# Refining a minibinder against a bacterial DUF3168 protein

The starting design is a 63-residue minibinder that lays two helices across the strands and loops of its target, a bacterial DUF3168 domain-containing protein. Every structure and binding change here is a computed prediction, unconfirmed by measurement.

Target: MATLQQAIDEIQAVVGAVPGIRQAPTVPPEDLSFFPFAVAFVEAGEWIIGPPELMTGLHTVVIELHVARKDLPRDVTAAMRYAKAIPNAILDAHRKAEFTAFQTFERITYEFAALGWNDTATLGFRFRIERLKTQDAIT

Starting design: SNLSKAEIELYIKNVLKFIRKAKNTDDKKEKRIQVEGALMLIEILAENGASPETVRDLLRKIN

Predicted complex (target, then binder):
């Protein structure tokens, strides 16, 4: 698989290790009773001019954290702690050079959002890792 | 336990955001997600200390 899928897998693993997150698979889980859970995917990206032997990309990677409706409002404050904890885990892993599939990123943004899982609306946070840089060999 | 005044204001802000997103999209699935999200927040408000007038006003805005 391309470096971008590996980046998603690495990000999923880091997010899944955050205390309180029950499931962080590479594909959305089928059973929504395992809240809170997080899924990561590429929202958009561009391929840019870089070293001639490399395919250089700048991507927006999204992490959607789904929170159980039954845990609100108790979890409004608890869910807000994820607004810090998830970016902190990603920044810490990056600082420790634990990511191997991408070089850098510029920022992480977050928002409370209405989210979708299959045909079901959920509530939670959408995080965007912006300008996540990959460099693959041209083949 | 009821939501604080600040928490109520945050929920209202998000309800209005979801309603606006629902009105600004032509994607039927996205519209449904935003409307259902707004309804979930309104229900939480009603269950946790928001006034009946606040709840009624928000429900009116969905239409």
């Amino acid at each position: 698989m391309a470096t971008l899928q590996q980046a998603i897998d690495e990000i999923q693993a880091v997010v899944g290790a955050v205390p309180g997150i029950r499931q962080a698979p590479t594909v959305p889980p089928e059973d929504l009773s395992f809240f809170p859970f997080a899924v990561a995917f590429v929202e958009a990206g561009e391929w840019i001019i870089g070293p001639p032997e490399l395919m250089t990309g700048l991507h927006t990677v999204v992490i959607e954290l789904h929170v159980a409706r039954k845990d609100l409002p108790r979890d409004v404050t608890a869910a807000m702690r994820y607004a810090k904890a998830i970016p902190n885990a990603i920044l810490d892993a990056h600082r420790k050079a634990e990511f191997t599939a991408f070089q850098t990123f510029e920022r992480i943004t977050y928002e409370f959002a209405a989210l979708g899982w299959n045909d079901t609306a959920t509530l939670g946070f959408r995080f965007r890792i912006e300008r996540l840089k990959t460099q693959d060999a041209i083949t | 336990s009821n939501l604080s005044k600040a928490e109520i204001e945050l929920y209202i802000k998000n309800v209005l955001k979801f309603i606006r997103k629902a009105k600004n999209t032509d994607d039927k699935k996205e519209k449904r997600i935003q409307v259902e999200g707004a309804l979930m927040l309104i229900e939480i408000l009603a269950e946790n200390g928001a006034s009946p007038e606040t709840v009624r006003d928000l429900l009116r805005k969905i239409n």

From the binder's first helix, Asn14, Lys17 and Phe18 meet the target strand running from Glu111 to Ala114. From the second, Met40 and Leu41 cover target Leu123, while Glu43 and Glu47 form salt bridges with target Arg69. Each trial modifies the working design, meaning the best so far, and is judged against it.

## Around target Phe112

Trial 1 changes binder leucine 10 to tryptophan, at a first-helix position with no consistent target contact. The variant is predicted to bind more tightly and becomes the working design. Trp10 reaches target Val76, Met80 and Phe112, so its broad ring probably covers a hydrophobic patch beyond leucine's reach.

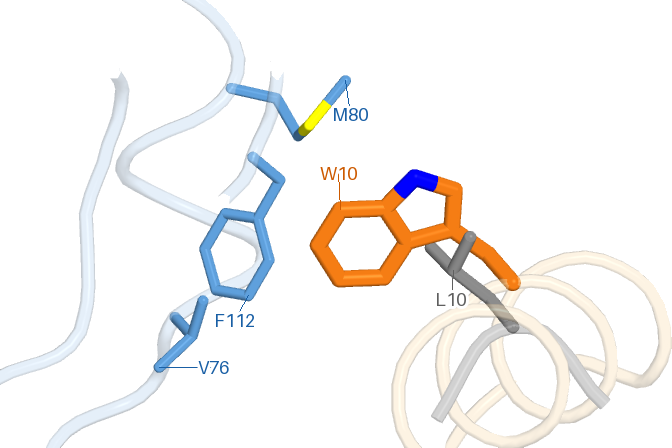
Leucine 10 (gray) to tryptophan (orange), with target Val76, Met80 and Phe112 in blue. Only one of the repeated predictions is pictured each time, with dashes for its possible hydrogen bonds; only those that persist from model to model count as bonds in the text.

Trial 2 combines leucine 3 to serine with phenylalanine 18 to tyrosine. Leu3, in the binder's opening loop, now has no lasting contact, while Phe18 rests against target Phe112, Ala113, Ala114 and Leu123. The pair scores below the working design and is dropped. Tyr18 hydrogen-bonds to the backbone of target Phe112, but binder Asn14 and Leu41 lose touch with that residue. The hydroxyl may disturb a nonpolar cluster, although neither replacement is tested alone.

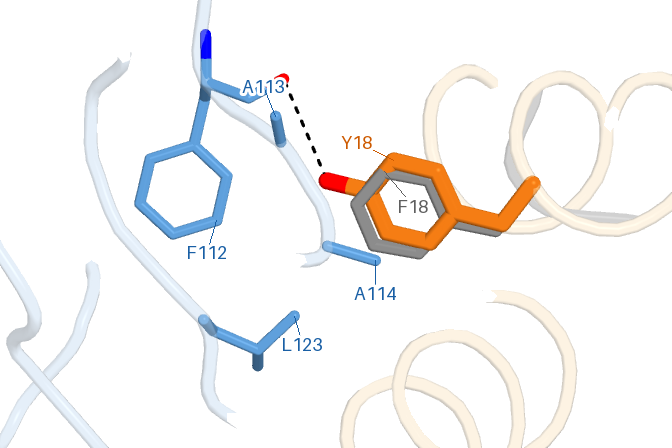
Phenylalanine 18 to tyrosine, with target Phe112, Ala113, Ala114 and Leu123.

Trial 3 changes asparagine 14, which touches target Phe112, to leucine. This is predicted to be harmful, so asparagine stays. Leu14 still meets Phe112, but binder Leu41 no longer does, suggesting that the replacement unsettles neighboring packing.

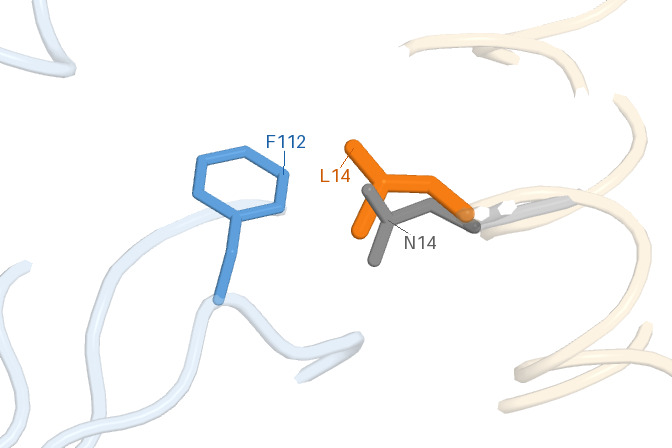
Asparagine 14 to leucine, beside target Phe112.

Trial 4 changes leucine 41 to phenylalanine, where the second helix meets target Phe112 and Leu123. It scores about level with the working design and is not kept. The ring retains both partners and binder Gln34 gains a hydrogen bond to the backbone of target Ala114, but binder Phe18 parts from Phe112 and Leu123. Gains and losses may cancel.

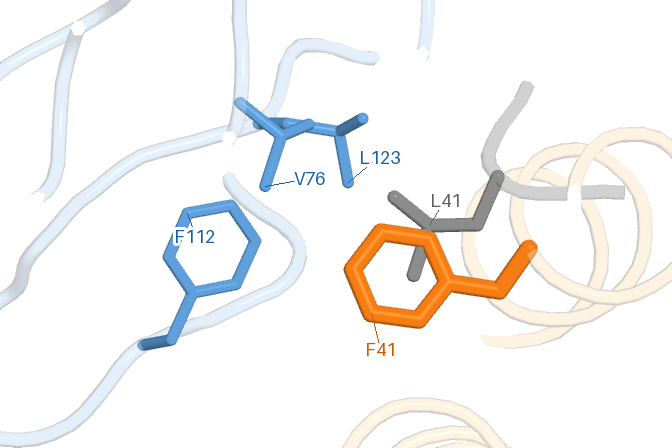
Leucine 41 to phenylalanine, with target Val76, Phe112 and Leu123.

Trial 5 changes asparagine 14, still against target Phe112, to isoleucine. The variant is inferior by the score and is set aside. Ile14 keeps the contact, yet binder Leu41 again loses Phe112. Branched hydrophobic side chains seem to fit this spot less well than the compact amide.

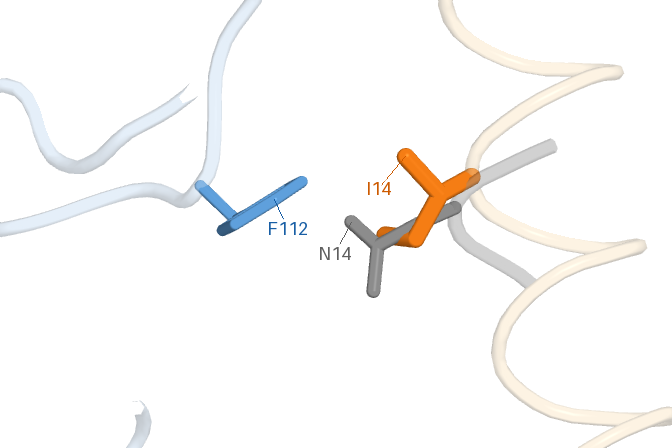
Asparagine 14 to isoleucine, beside target Phe112.

## Along the second helix

Trial 6 changes isoleucine 33, which lies over target Ala114, Leu115 and Gly116, to leucine. The replacement is predicted to be harmless but is not adopted. Leu33 touches target Gly116 and Ala121, apparently trading one small nonpolar surface for another.

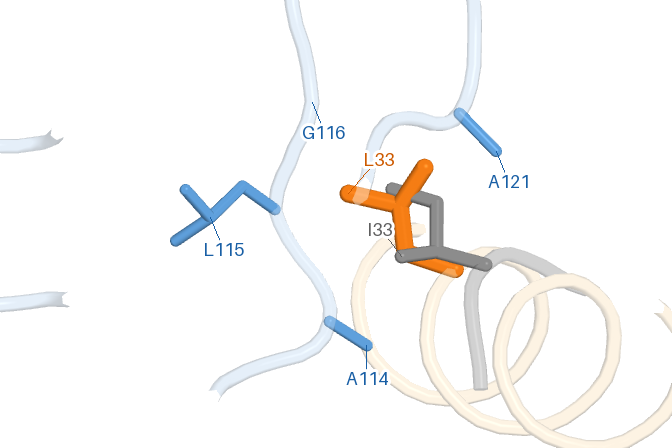
Isoleucine 33 to leucine, with target Ala114, Leu115, Gly116 and Ala121.

Trial 7 changes methionine 40 to leucine. The methionine spans target Arg69, Ala121, Thr122 and Leu123. Predicted affinity is essentially unchanged, and the working design stands. Leu40 reaches only Arg69 and Leu123, which suggests that methionine's other contacts add little.

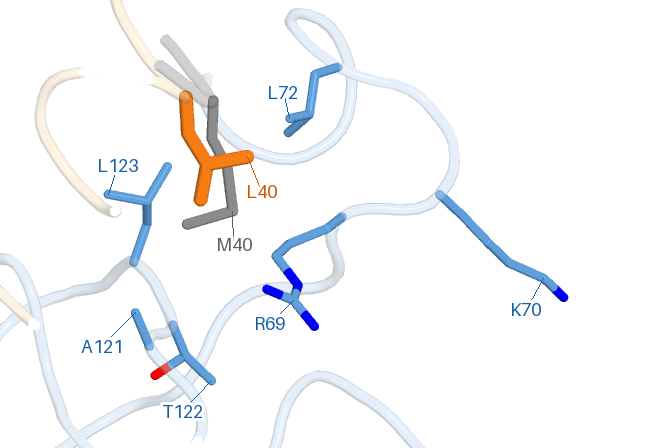
Methionine 40 to leucine, with target Arg69, Ala121, Thr122 and Leu123.

Trial 8 pairs glycine 37 to isoleucine with leucine 41 to aspartate. Gly37 grazes target Ala114 and Leu123, and Leu41 sits against target Phe112 and Leu123. The pair is expected to reduce affinity sharply and is rejected. No reliable bound arrangement emerges, so there are no contacts to interpret. Crowding at position 37 and a buried charge at position 41 are both plausible causes.

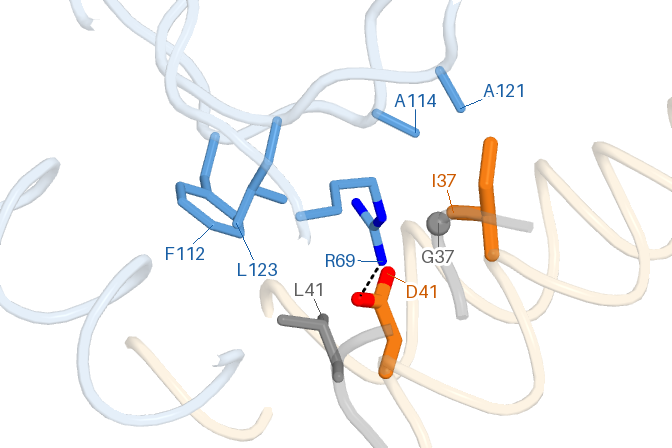
Glycine 37 to isoleucine and leucine 41 to aspartate, with target Phe112, Ala114 and Leu123.

Trial 9 changes glutamate 36, which leans on target Ala121, to valine. The predicted effect is neutral, and glutamate remains. Val36 touches the same alanine, so this contact probably does not depend on charge.

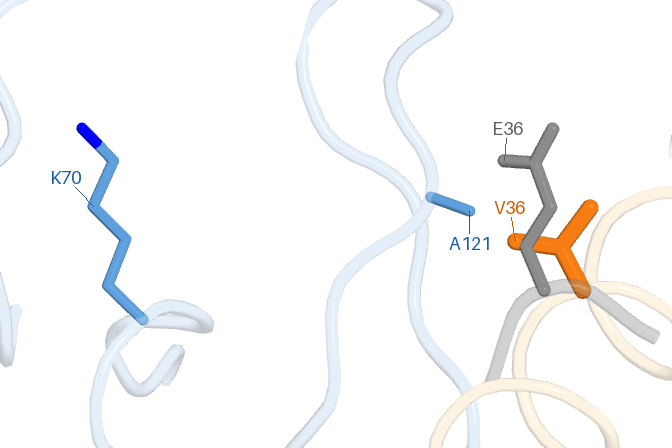
Glutamate 36 to valine, with target Lys70 and Ala121.

## Across both helices

Trial 10 combines tryptophan 10 to phenylalanine with glutamate 36 to lysine. Trp10 covers target Val76, Met80 and Phe112, and Glu36 meets target Ala121. The variant scores on a par with the working design and is not carried forward. Phe10 retains only Phe112, Lys36 stays on Ala121, and binder Glu43, Ile44 and Glu47 engage target Arg69 as Met40 leaves it. A smaller aromatic ring may suffice, or the Arg69 contacts may compensate.

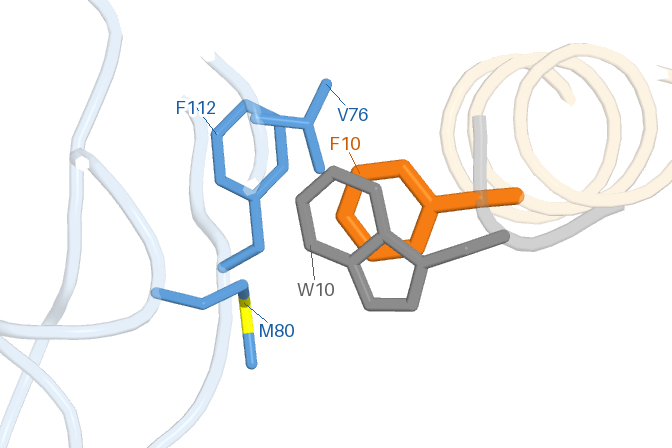
Tryptophan 10 to phenylalanine, with target Val76, Met80 and Phe112.

Trial 11 joins glutamine 34 to isoleucine with methionine 40 to threonine. Gln34 just brushes target Ala114, while Met40 contacts target Arg69 and Ala121 through Leu123. The pair is superior by the score, and both replacements enter the working design. Ile34 settles against Ala114, Thr40 keeps only Leu123, and binder Ser1, Leu3 and Glu7 pick up target Arg74. Better nonpolar contact at Ala114 could explain the gain, but the two replacements' contributions cannot be separated.

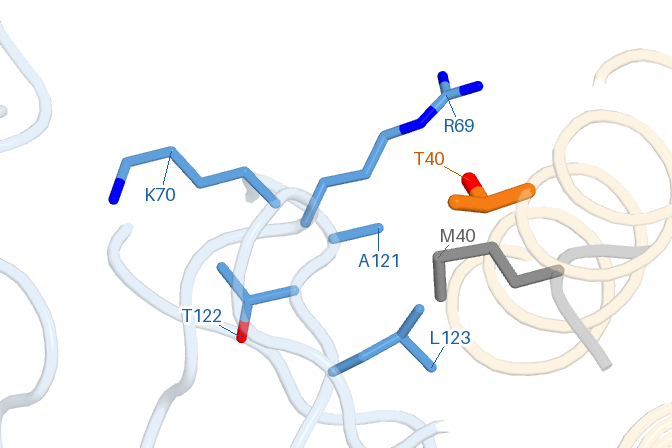
Methionine 40 to threonine, with target Arg69, Ala121, Thr122 and Leu123.

## The target's Arg74 loop and nearby strands

Trial 12 couples leucine 3 to isoleucine with glycine 37 to alanine. Leu3 now lies against target Arg74, and Gly37 skims target Ala114 and Leu123. The variant scores far below the working design and is discarded. Ala37 presses on both residues, the binder shifts, and its Ser1, Ile3 and Glu7 are detached from Arg74. As trial 8 also suggests, position 37 may have no room for a side chain, though neither trial isolates it.

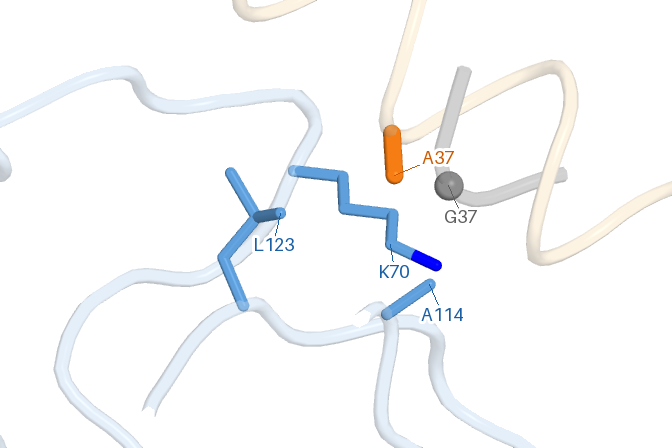
Glycine 37 to alanine, with target Lys70, Ala114 and Leu123.

Trial 13 changes tyrosine 11 to isoleucine and lysine 21 to phenylalanine. Tyr11 hydrogen-bonds to the backbone of target Pro73 and rests on Arg74, while Lys21 forms a salt bridge with target Glu111 near the like-charged Arg126. This variant is predicted to bind much more weakly and is not kept. Neither new side chain holds a contact, and the binder moves, losing its hold on Arg74. The missing polar interactions probably helped to position the first helix.

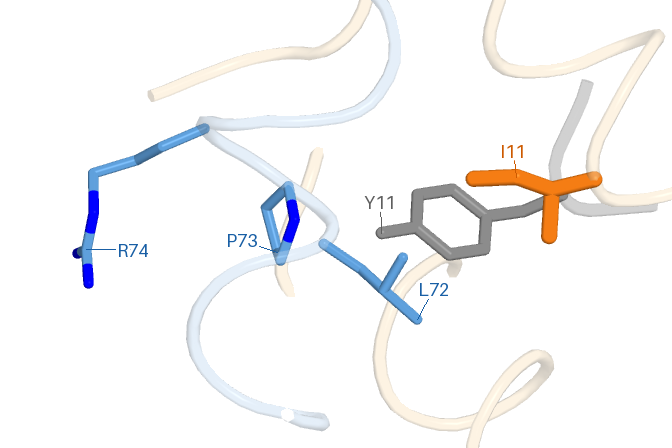
Tyrosine 11 to isoleucine, with target Leu72, Pro73 and Arg74.

Trial 14 combines asparagine 2 to aspartate with phenylalanine 18 to serine. The Asn2 backbone hydrogen-bonds to target Arg74, and Phe18 covers target Phe112 through Ala114, plus Leu123. The pair is predicted to be very harmful and is dropped. The binder cannot be placed with confidence. Removing a central aromatic ring is the likelier cause, although Asp2 may contribute.

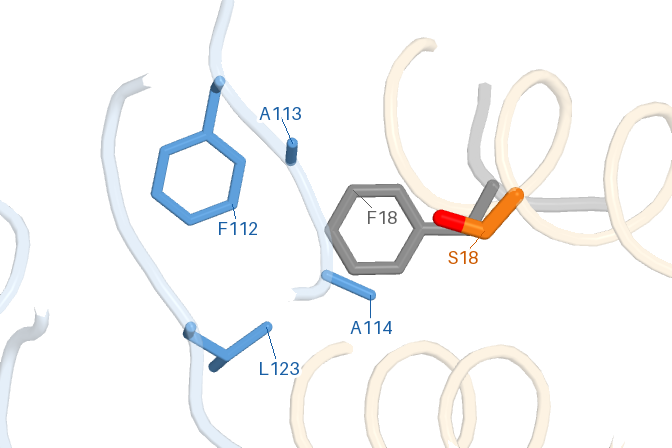
Phenylalanine 18 to serine, with target Phe112, Ala113, Ala114 and Leu123.

Trial 15 changes glutamate 7 to glycine in the first helix. The glutamate forms a salt bridge with target Arg74 and lies near the negatively charged target Asp75. The replacement is expected to enhance affinity and joins the working design. Gly7 makes only glancing contact with either residue. Relief from repulsion or crowding may outweigh the lost salt bridge.

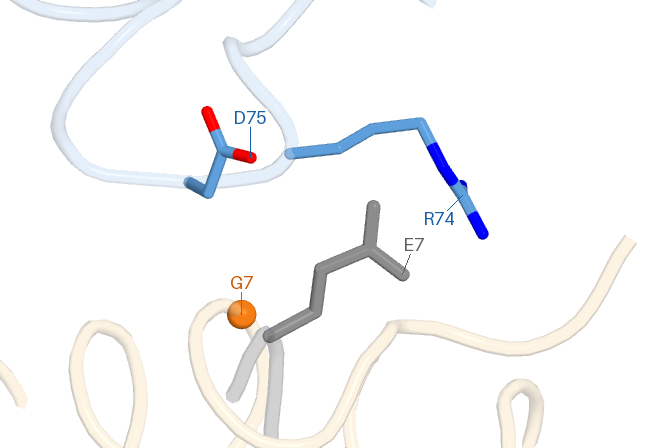
Glutamate 7 to glycine, with target Arg74 and Asp75.

Trial 16 changes tryptophan 10 to glutamate. The ring now contacts target Pro73, Asp75, Val76, Ala79 and Phe112. The variant is far inferior by the score, so tryptophan stays. No dependable bound structure results. Glutamate presumably leaves the hydrophobic patch uncovered while bringing a negative charge near Asp75.

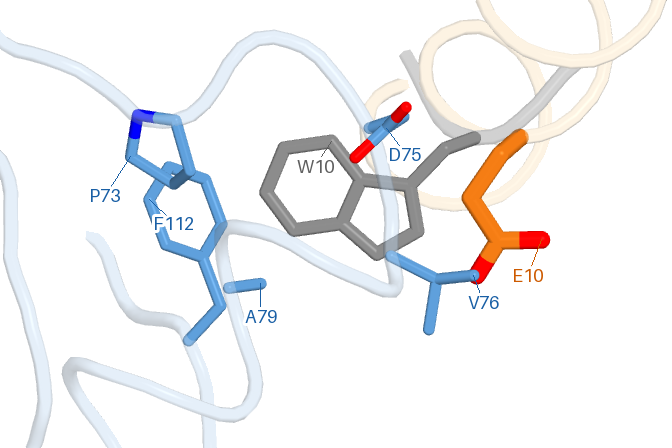
Tryptophan 10 to glutamate, overlaid on the earlier design's pose, with target Pro73, Asp75, Val76, Ala79 and Phe112.

## The whole interface

The best design comes from trial 15 and carries glutamate 7 to glycine, leucine 10 to tryptophan, glutamine 34 to isoleucine and methionine 40 to threonine. It scores far above the start, and its interface is modelled with confidence.

Final design: SNLSKAGIEWYIKNVLKFIRKAKNTDDKKEKRIIVEGALTLIEILAENGASPETVRDLLRKIN

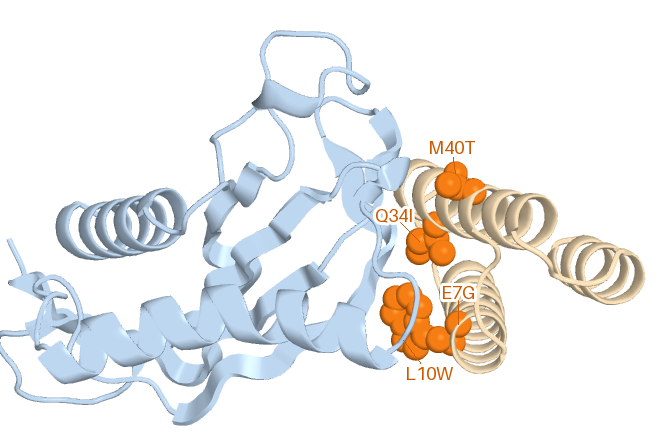
The final complex, with the target pale blue, the binder pale orange and the side chains that differ from the start as orange spheres.

The predictions favor a hydrophobic center over target Val76, Phe112, Ala114 and Leu123, built from aromatic rings at binder positions 10 and 18 and a nonpolar residue at 41. They also favor Ile34 and Thr40 as a pair, asparagine at 14, and glycine at 7 and probably 37. Around this center, binder Tyr11 and the opening loop hold target Pro73 and Arg74, Lys17 pairs with target Glu111, and Glu43 and Glu47 pair with target Arg69, though these salt bridges are never tested directly. Binder positions 33, 36 and 40 tolerate the alternatives tried.

The predictions argue against glutamate near target Asp75 and against leucine or isoleucine at binder position 14. Less certainly, because the evidence comes from paired replacements, they disfavor added bulk at 37, aspartate at 41, a hydroxyl-bearing residue at 18, and the loss of polar groups at 11 and 21.